# Nanobody design against an Spx/MgsR family transcriptional regulator

The starting design is a nanobody (VHH) that sits against a mostly helical surface of its target, a transcriptional regulator of the Spx/MgsR family. All structures and binding effects described here are computed predictions, not measurements.

Target sequence: MSVLFAEYPKCTTCQKAKKWLDAAGVSYEDRHIKEQNPSAEELKKWHQMSRLPLKKFFNTSGLLYKSMGLKDKLPGMSEEEQYALLATDGMLVKRPIVVGDDFVLVGFKEADWEKQLAGQQ

Starting nanobody: QLQLVESGGGLVQAGGSMRLSCAASGFISSYIMGWHRQAPGKQRELVAKIYLEFPNYDDSVKGRFTISRDNTKNTVYLQMNSLKVEDTAVYYCAAKDLWDYRGRRYWGQGTQVTVSS

A model of the two together, with the target as the first chain:
Amino acid sequence: MSVLFAEYPKCTTCQKAKKWLDAAGVSYEDRHIKEQNPSAEELKKWHQMSRLPLKKFFNTSGLLYKSMGLKDKLPGMSEEEQYALLATDGMLVKRPIVVGDDFVLVGFKEADWEKQLAGQQ
Amino acid sequence: QLQLVESGGGLVQAGGSMRLSCAASGFISSYIMGWHRQAPGKQRELVAKIYLEFPNYDDSVKGRFTISRDNTKNTVYLQMNSLKVEDTAVYYCAAKDLWDYRGRRYWGQGTQVTVSS
Repeated sequence: MSVLFAEYPKCTTCQKAKKWLDAAGVSYEDRHIKEQNPSAEELKKWHQMSRLPLKKFFNTSGLLYKSMGLKDKLPGMSEEEQYALLATDGMLVKRPIVVGDDFVLVGFKEADWEKQLAGQQ
Repeated sequence: QLQLVESGGGLVQAGGSMRLSCAASGFISSYIMGWHRQAPGKQRELVAKIYLEFPNYDDSVKGRFTISRDNTKNTVYLQMNSLKVEDTAVYYCAAKDLWDYRGRRYWGQGTQVTVSS
């Protein structure tokens, strides 16, 4: 069983997460968050599956997020507009993301990843 | 089928200004709209794109070009100021459906912009 691992290779957190996946023996498809950025439809499905607030899918520390002033603008946007905004540029998307059959993990949180992925080989 | 028609191209002297328009056959609010250009012998390159109120520009045109949209008229504009000879190209309007990962990109026929020294 393979999971989708959406990540940015130059991100140190993604590098740590990839090492963790390899060490844990998790099978994954490596997807470049910028070069193969997610569509609005994919982000909607991932968001619904994750049961997280949509804000968690934004790279809030990123330069693009800050330069667009999104902290102040997102509350006035519908969820559909936010999915489409994320799809405009993969650098807006929080990474890494792991997508399984019935779960989505956003950001590298070792305890959460251990709970969900440990023993999958 | 979204159709796009560019207008406003022509001949302009270096340092001059020009405004391109792109009329769309349907609602554009859900699309990322953009302008691309292709100089002779070069590949088509992104110039500017806009989704909602969020423009984005290629570094070569920042500060000189402004992309804008009027959703009530289904029209996208490119204001080009401080034009340089290297801006000479055919300019294409483009639209992409952000909801389809493999989504179709729609193209206009292009409008020639020629910047003379």

Numbering is sequential along each chain, without an antibody scheme. In the binder's CDR2, Tyr51 lies on target Ala84, Leu85 and Thr88, while Phe54 nestles among target Met68, Leu70, Lys73, Met77 and Leu85. Between them, binder Leu52 touches target Glu81, and binder Glu53 forms a salt bridge with target Lys73. Target Thr88 also meets Ile32 of CDR1 and, through its backbone, hydrogen-bonds to binder Lys49.

In CDR3, Leu98 rests on target Ala84, Ala87 and Thr88 and shares a backbone hydrogen bond with target Ala40. Its neighbor Trp99 spans target Ala40, Glu41, Lys44, Glu80 and Tyr83.

1. Incorporating L52F and F54I is predicted to reduce affinity sharply. The variant cannot be placed reliably on the target, so its contacts are unknown. A bulkier group beside target Glu81, or loss of the ring from the patch around target Leu70, could be responsible.

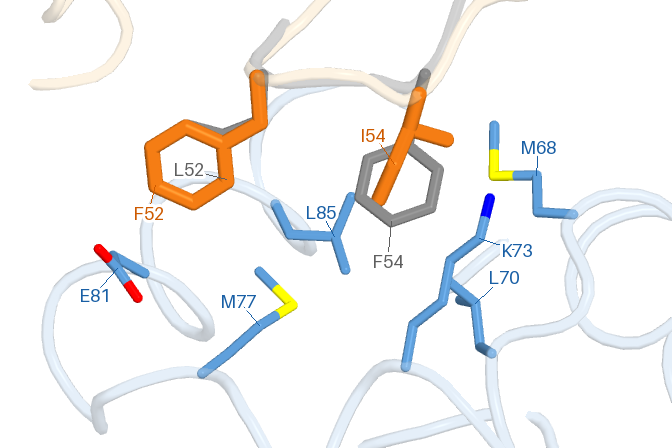
L52F and F54I near target Met68, Leu70, Lys73, Met77, Glu81 and Leu85, with old side chains gray, new ones orange and target residues blue. Dashes in these pictures mark polar contacts in a single prediction; the description keeps to bonds found in a majority of the models.

2. Y51I probably impairs binding severely, according to the prediction. Tyrosine covers target Ala84, Leu85 and Thr88, whereas isoleucine yields no dependable binding arrangement. A short, branched side chain may be unable to replace a flat ring against this helix.

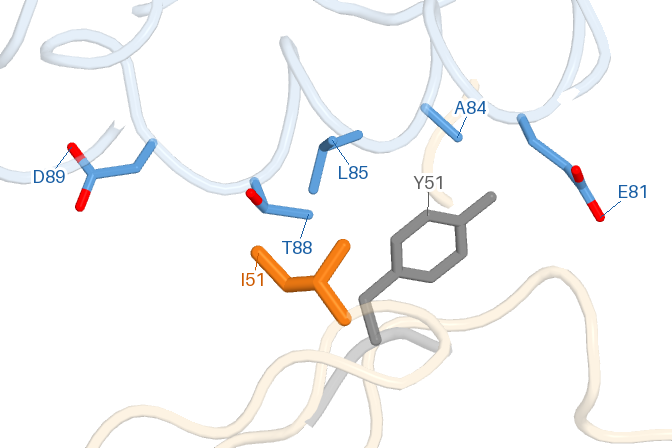
Y51I, laid onto the earlier design's pose, beside target Glu81, Ala84, Leu85, Thr88 and Asp89.

3. For the variant with Y51T and L98I, we'd expect binding to be much weaker than the starting design's. Both original side chains lean on target Ala84 and Thr88, and the variant's placement is uncertain. Losing the ring at binder position 51 would fit trial 2, though L98I may contribute.

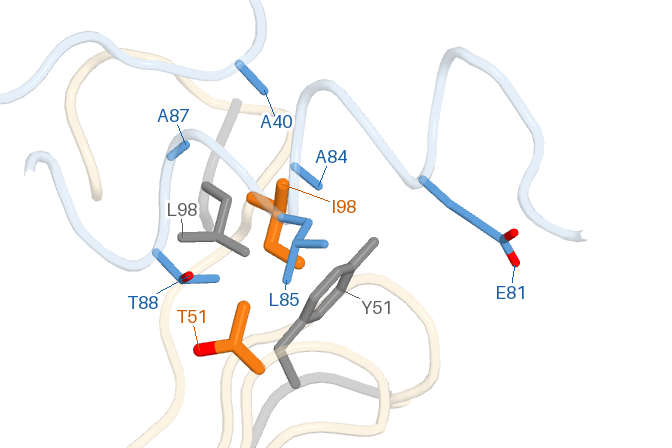
Y51T and L98I, superimposed on the earlier pose, with target Ala40, Glu81, Ala84, Leu85, Ala87 and Thr88.

4. What is modeled here is Y101S, and it appears to enhance binding. This CDR3 tyrosine only grazes target Ser39, and serine makes no lasting contact, so the contacts do not explain the gain. Y101S is carried forward into the best design so far.

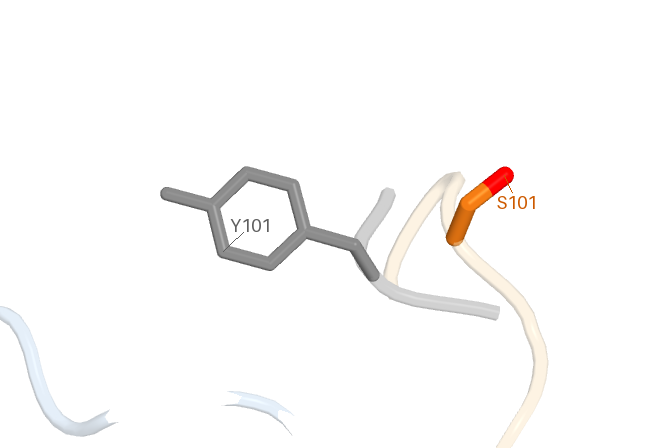
Y101S, with the old binder laid onto the new pose and no target residue near enough to draw.

5. The binder is modified through L98F, and its predicted affinity falls. Phenylalanine meets target Ala84, Ala87 and Thr88 just as leucine does. The larger ring finds no new partner and may fit this helical surface less comfortably.

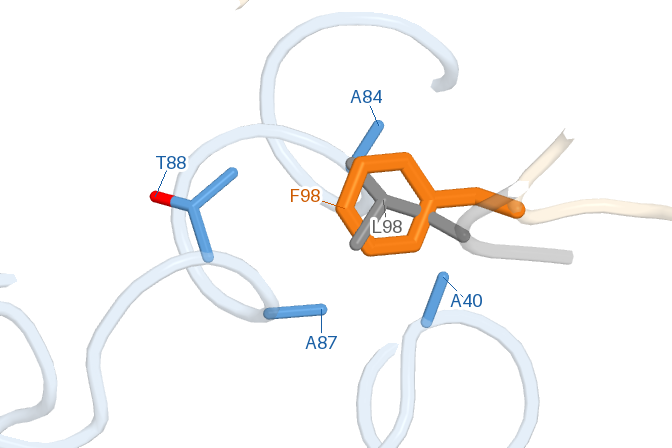
L98F beside target Ala40, Ala84, Ala87 and Thr88.

6. If Y51F and E53P are made, binding is expected to be poorer. Phenylalanine keeps tyrosine's packing partners, but proline gives up the salt bridge to target Lys73. Hydrogen bonds from binder Lys49 to target Thr88 and from binder Asn56 to target Asp89 also disappear, as does binder Phe54's contact with target Met77. Proline may distort CDR2, although this trial cannot separate the mutations.

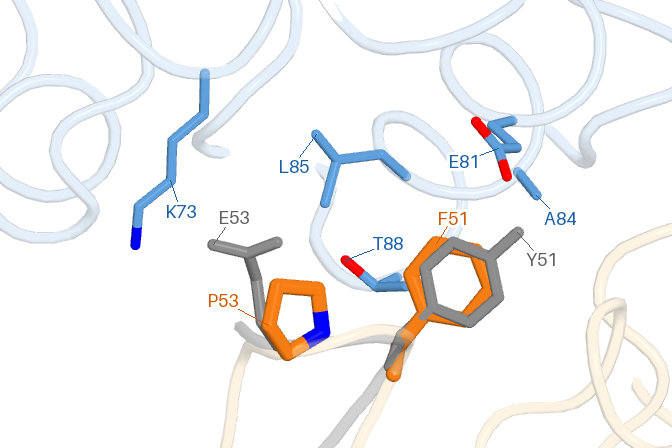
Y51F and E53P with target Lys73, Glu81, Ala84, Leu85 and Thr88.

7. Incorporating Y51W and W99Y is predicted to reduce affinity greatly. Both positions stay aromatic, yet no trustworthy complex emerges. Ring size and shape may matter, since one ring grows beside target Leu85 while the other shrinks beside target Tyr83.

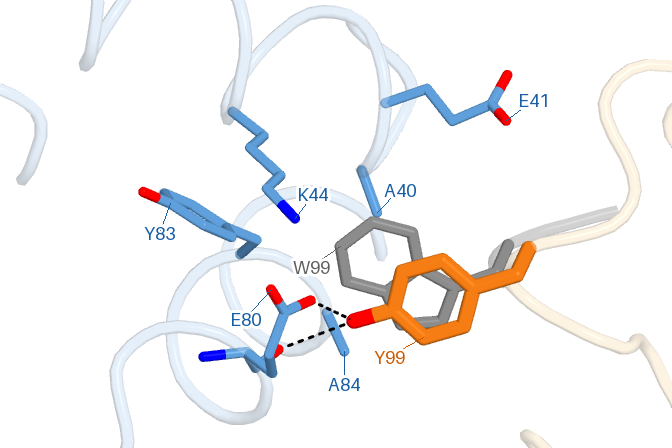
W99Y among target Ala40, Glu41, Lys44, Glu80, Tyr83 and Ala84.

8. S101V with R105V probably improves binding, as modeled. In CDR3, Val101 brushes target Glu41 where serine had no stable partner, and position 105 holds no contact before or after. Binder Leu98 even loses touch with target Ala87 and Thr88, so the contacts leave the gain unexplained, and neither mutation can be credited alone. Both join the best design so far.

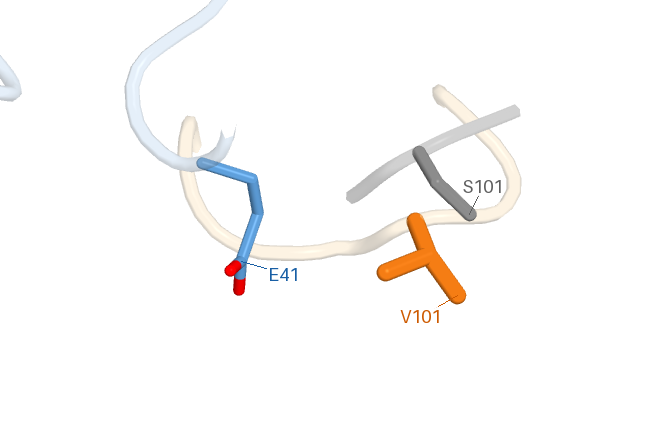
S101V next to target Glu41.

9. For the W99K variant, we'd expect far weaker binding than for the best design so far. Tryptophan bridges the target helices bearing Ala40 and Tyr83, while lysine settles on neither, despite the glutamates there. The broad ring seems to matter more than complementary charge, and a new contact between binder Lys49 and target Thr88 does not compensate.

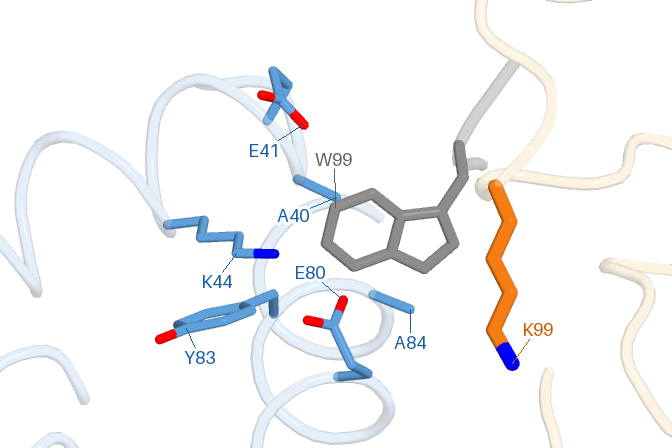
W99K with target Ala40, Glu41, Lys44, Glu80, Tyr83 and Ala84.

10. The mutation modeled in this case is V101E, and it appears to leave binding about the same. Glutamate lies more fully against target Glu41 than valine does, but brings like charges together, and the effects may cancel. Val101 stays.

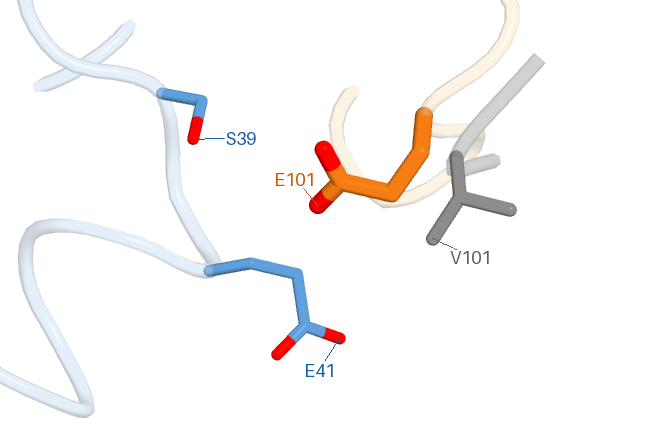
V101E near target Ser39 and Glu41.

11. The binder is changed through E53P alone, and its computed affinity falls steeply. Packing and charge pairing with target Lys73 vanish, along with binder Asn56's hydrogen bond to target Asp89. Gains elsewhere, including a salt bridge from binder Lys49 to that aspartate, fall short. Both the missing charge and proline's constrained backbone could contribute.

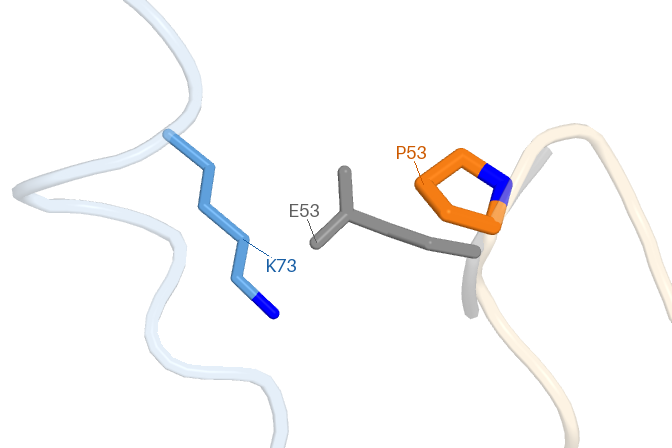
E53P beside target Lys73.

12. If L52N is made, predicted binding is poorer. Leucine rests against target Glu81, whereas the polar asparagine hardly reaches it. Binder Glu53 also stops packing against target Lys73, and target Asp89 trades its hydrogen bond with binder Asn56 for a salt bridge with binder Lys49. This suggests that leucine helps seat CDR2.

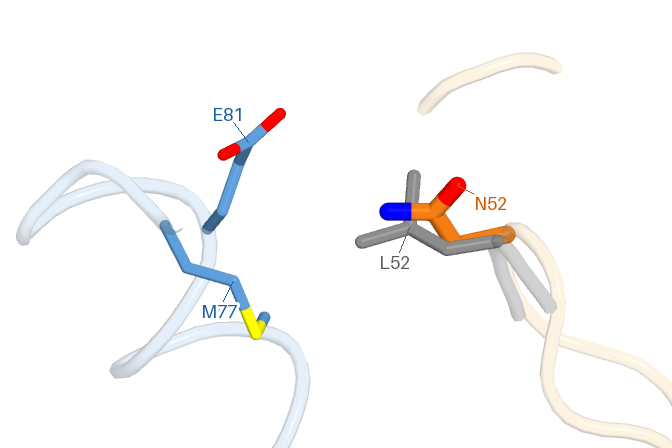
L52N with target Met77 and Glu81.

13. Incorporating W99D is expected to cut affinity drastically. Aspartate keeps none of tryptophan's contacts, and extra packing by binder Lys49 and Tyr51 does not make up for them. Repulsion from target Glu41 and Glu80 is possible, but since lysine also fares badly, lost ring surface is the simpler explanation.

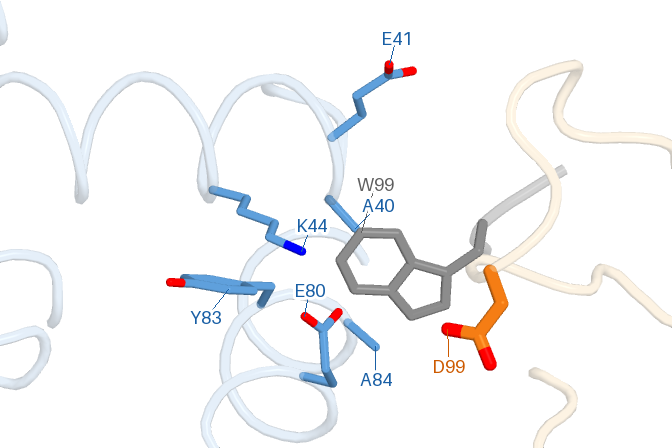
W99D among target Ala40, Glu41, Lys44, Glu80, Tyr83 and Ala84.

14. L98F, now modeled in the design carrying Val101 and Val105, probably impairs binding severely. Either side chain touches only target Ala84, so the contacts do not account for the size of the drop. Its direction agrees with trial 5.

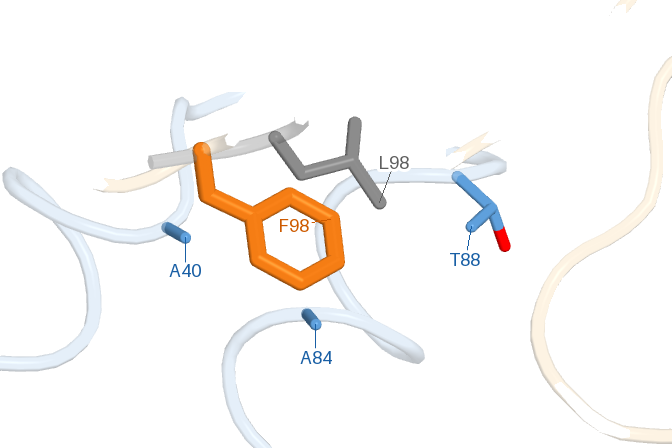
L98F near target Ala40, Ala84 and Thr88.

15. For the W99Y variant, we'd expect weaker binding than for the best design so far. Tyrosine hydrogen-bonds to the backbone of target Glu80 but loses tryptophan's broad packing. The penalty is milder than with lysine or aspartate, suggesting that a smaller aromatic residue is a partial substitute.

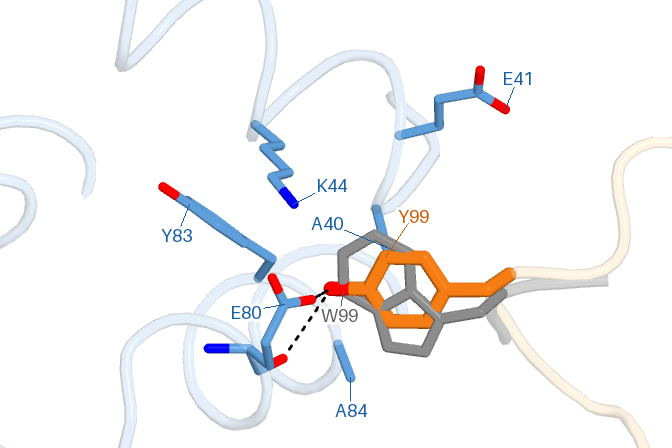
W99Y beside target Ala40, Glu41, Lys44, Glu80, Tyr83 and Ala84.

16. What is modeled here is I32L, and it appears to enhance binding greatly. This CDR1 position touches target Thr88 both before and after. Elsewhere, binder Asn56 now reaches target Leu64, and binder Leu98 regains target Ala87 and Thr88. Moving the side chain's branch point outward may let the neighboring loops settle closer. I32L joins the best design so far.

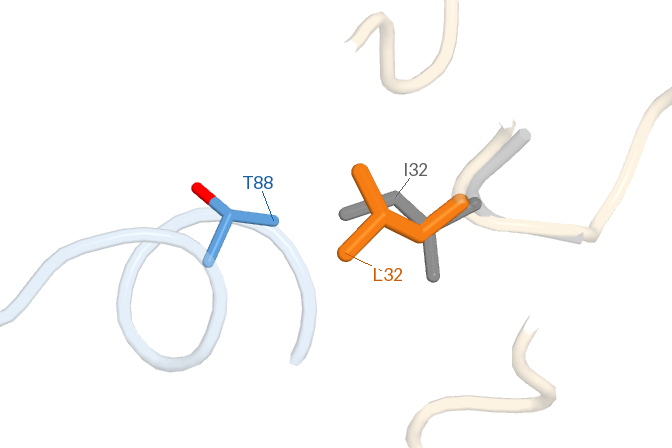
I32L next to target Thr88.

17. The binder is modified through Y51K, and its predicted affinity drops sharply. With tyrosine's ring gone from target Ala84, Leu85 and Thr88, no reliable bound structure is found. A flexible, charged side chain presumably suits this largely nonpolar patch poorly.

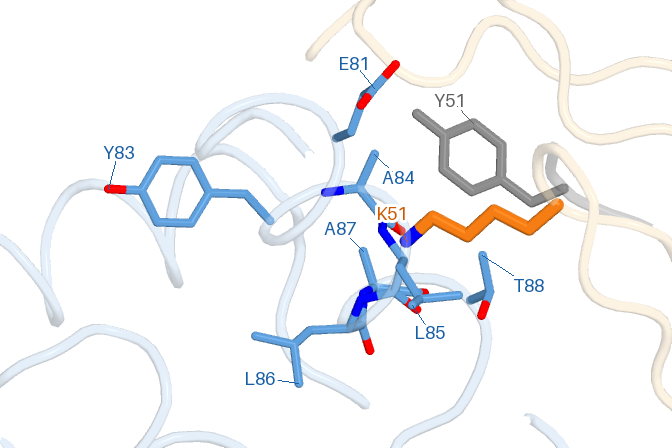
Y51K, overlaid on the earlier pose, with target Glu81 and Tyr83 through Thr88.

18. If F54L is made, binding is expected to be poorer. Leucine retains target Lys73 and Leu85 but misses target Met68, Leu70 and Met77, and binder Glu53 loses its salt bridge. Although new contacts form elsewhere, the smaller side chain seems to underfill this hydrophobic site.

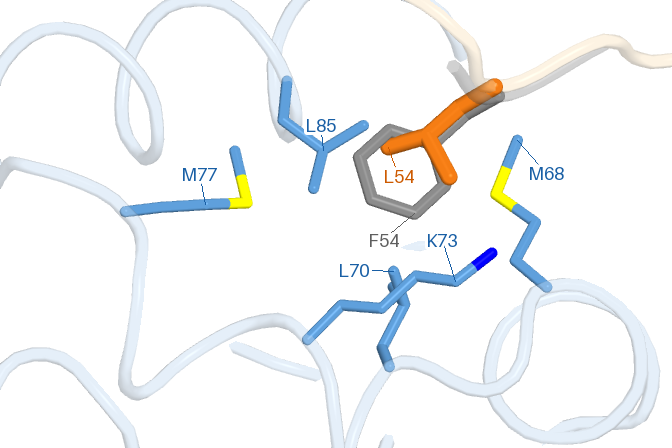
F54L among target Met68, Leu70, Lys73, Met77 and Leu85.

19. Incorporating Y51I, this time alongside binder Leu32, is predicted to reduce affinity greatly. Isoleucine keeps target Thr88 but loses target Ala84 and Leu85. Binder Lys49's hydrogen bond also goes, as does packing by binder Glu53 and Asn56, suggesting that the ring supports the rest of CDR2.

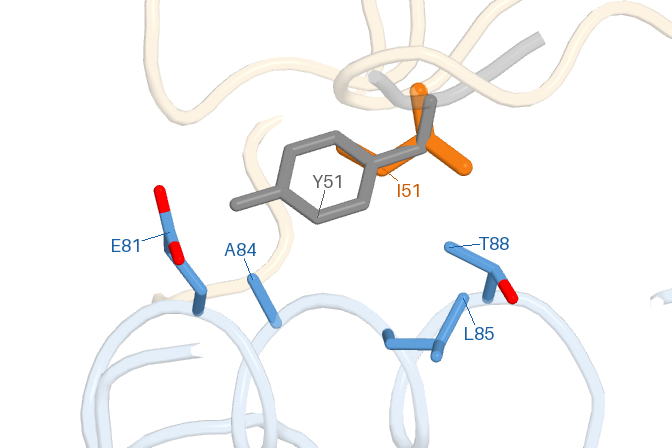
Y51I with target Glu81, Ala84, Leu85 and Thr88.

The best design overall is that of trial 16, which differs from the start by I32L, Y101V and R105V. It is predicted to bind far better than the starting design, and its interface is modeled with confidence.

Final nanobody: QLQLVESGGGLVQAGGSMRLSCAASGFISSYLMGWHRQAPGKQRELVAKIYLEFPNYDDSVKGRFTISRDNTKNTVYLQMNSLKVEDTAVYYCAAKDLWDVRGRVYWGQGTQVTVSS

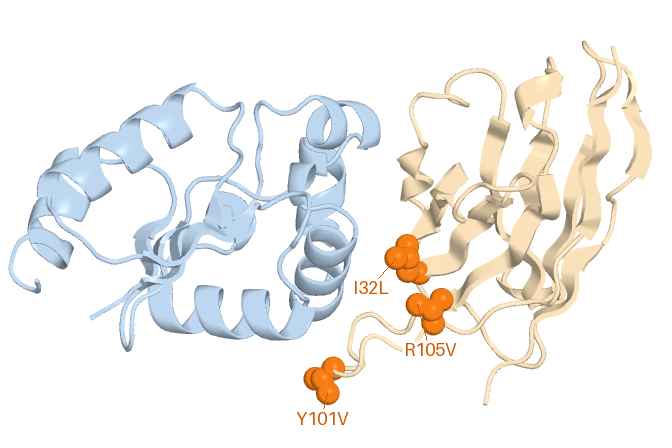
The whole final complex, with the target pale blue, the binder pale orange and side chains that differ from the start as orange spheres.

The predictions favor an interface carried by aromatic binder residues: Tyr51 on target Ala84, Leu85 and Thr88, Phe54 in the target's methionine- and leucine-rich patch, and Trp99 between the helices bearing target Ala40 and Tyr83. Around these, they favor binder Glu53 opposite target Lys73, and leucine at binder positions 32, 52 and 98. Binder Lys49 and Asn56 supply hydrogen bonds, though neither is tested by mutation. At the binder's periphery, position 101 does better with serine than tyrosine and accepts valine or glutamate about equally, while Val105 is supported only together with Val101.

The predictions argue against nonaromatic residues at binder position 51, smaller side chains at 54 or 99, proline at 53, asparagine at 52 and phenylalanine at 98. In these models, new hydrogen bonds and salt bridges do not make up for the loss of a well-fitted ring.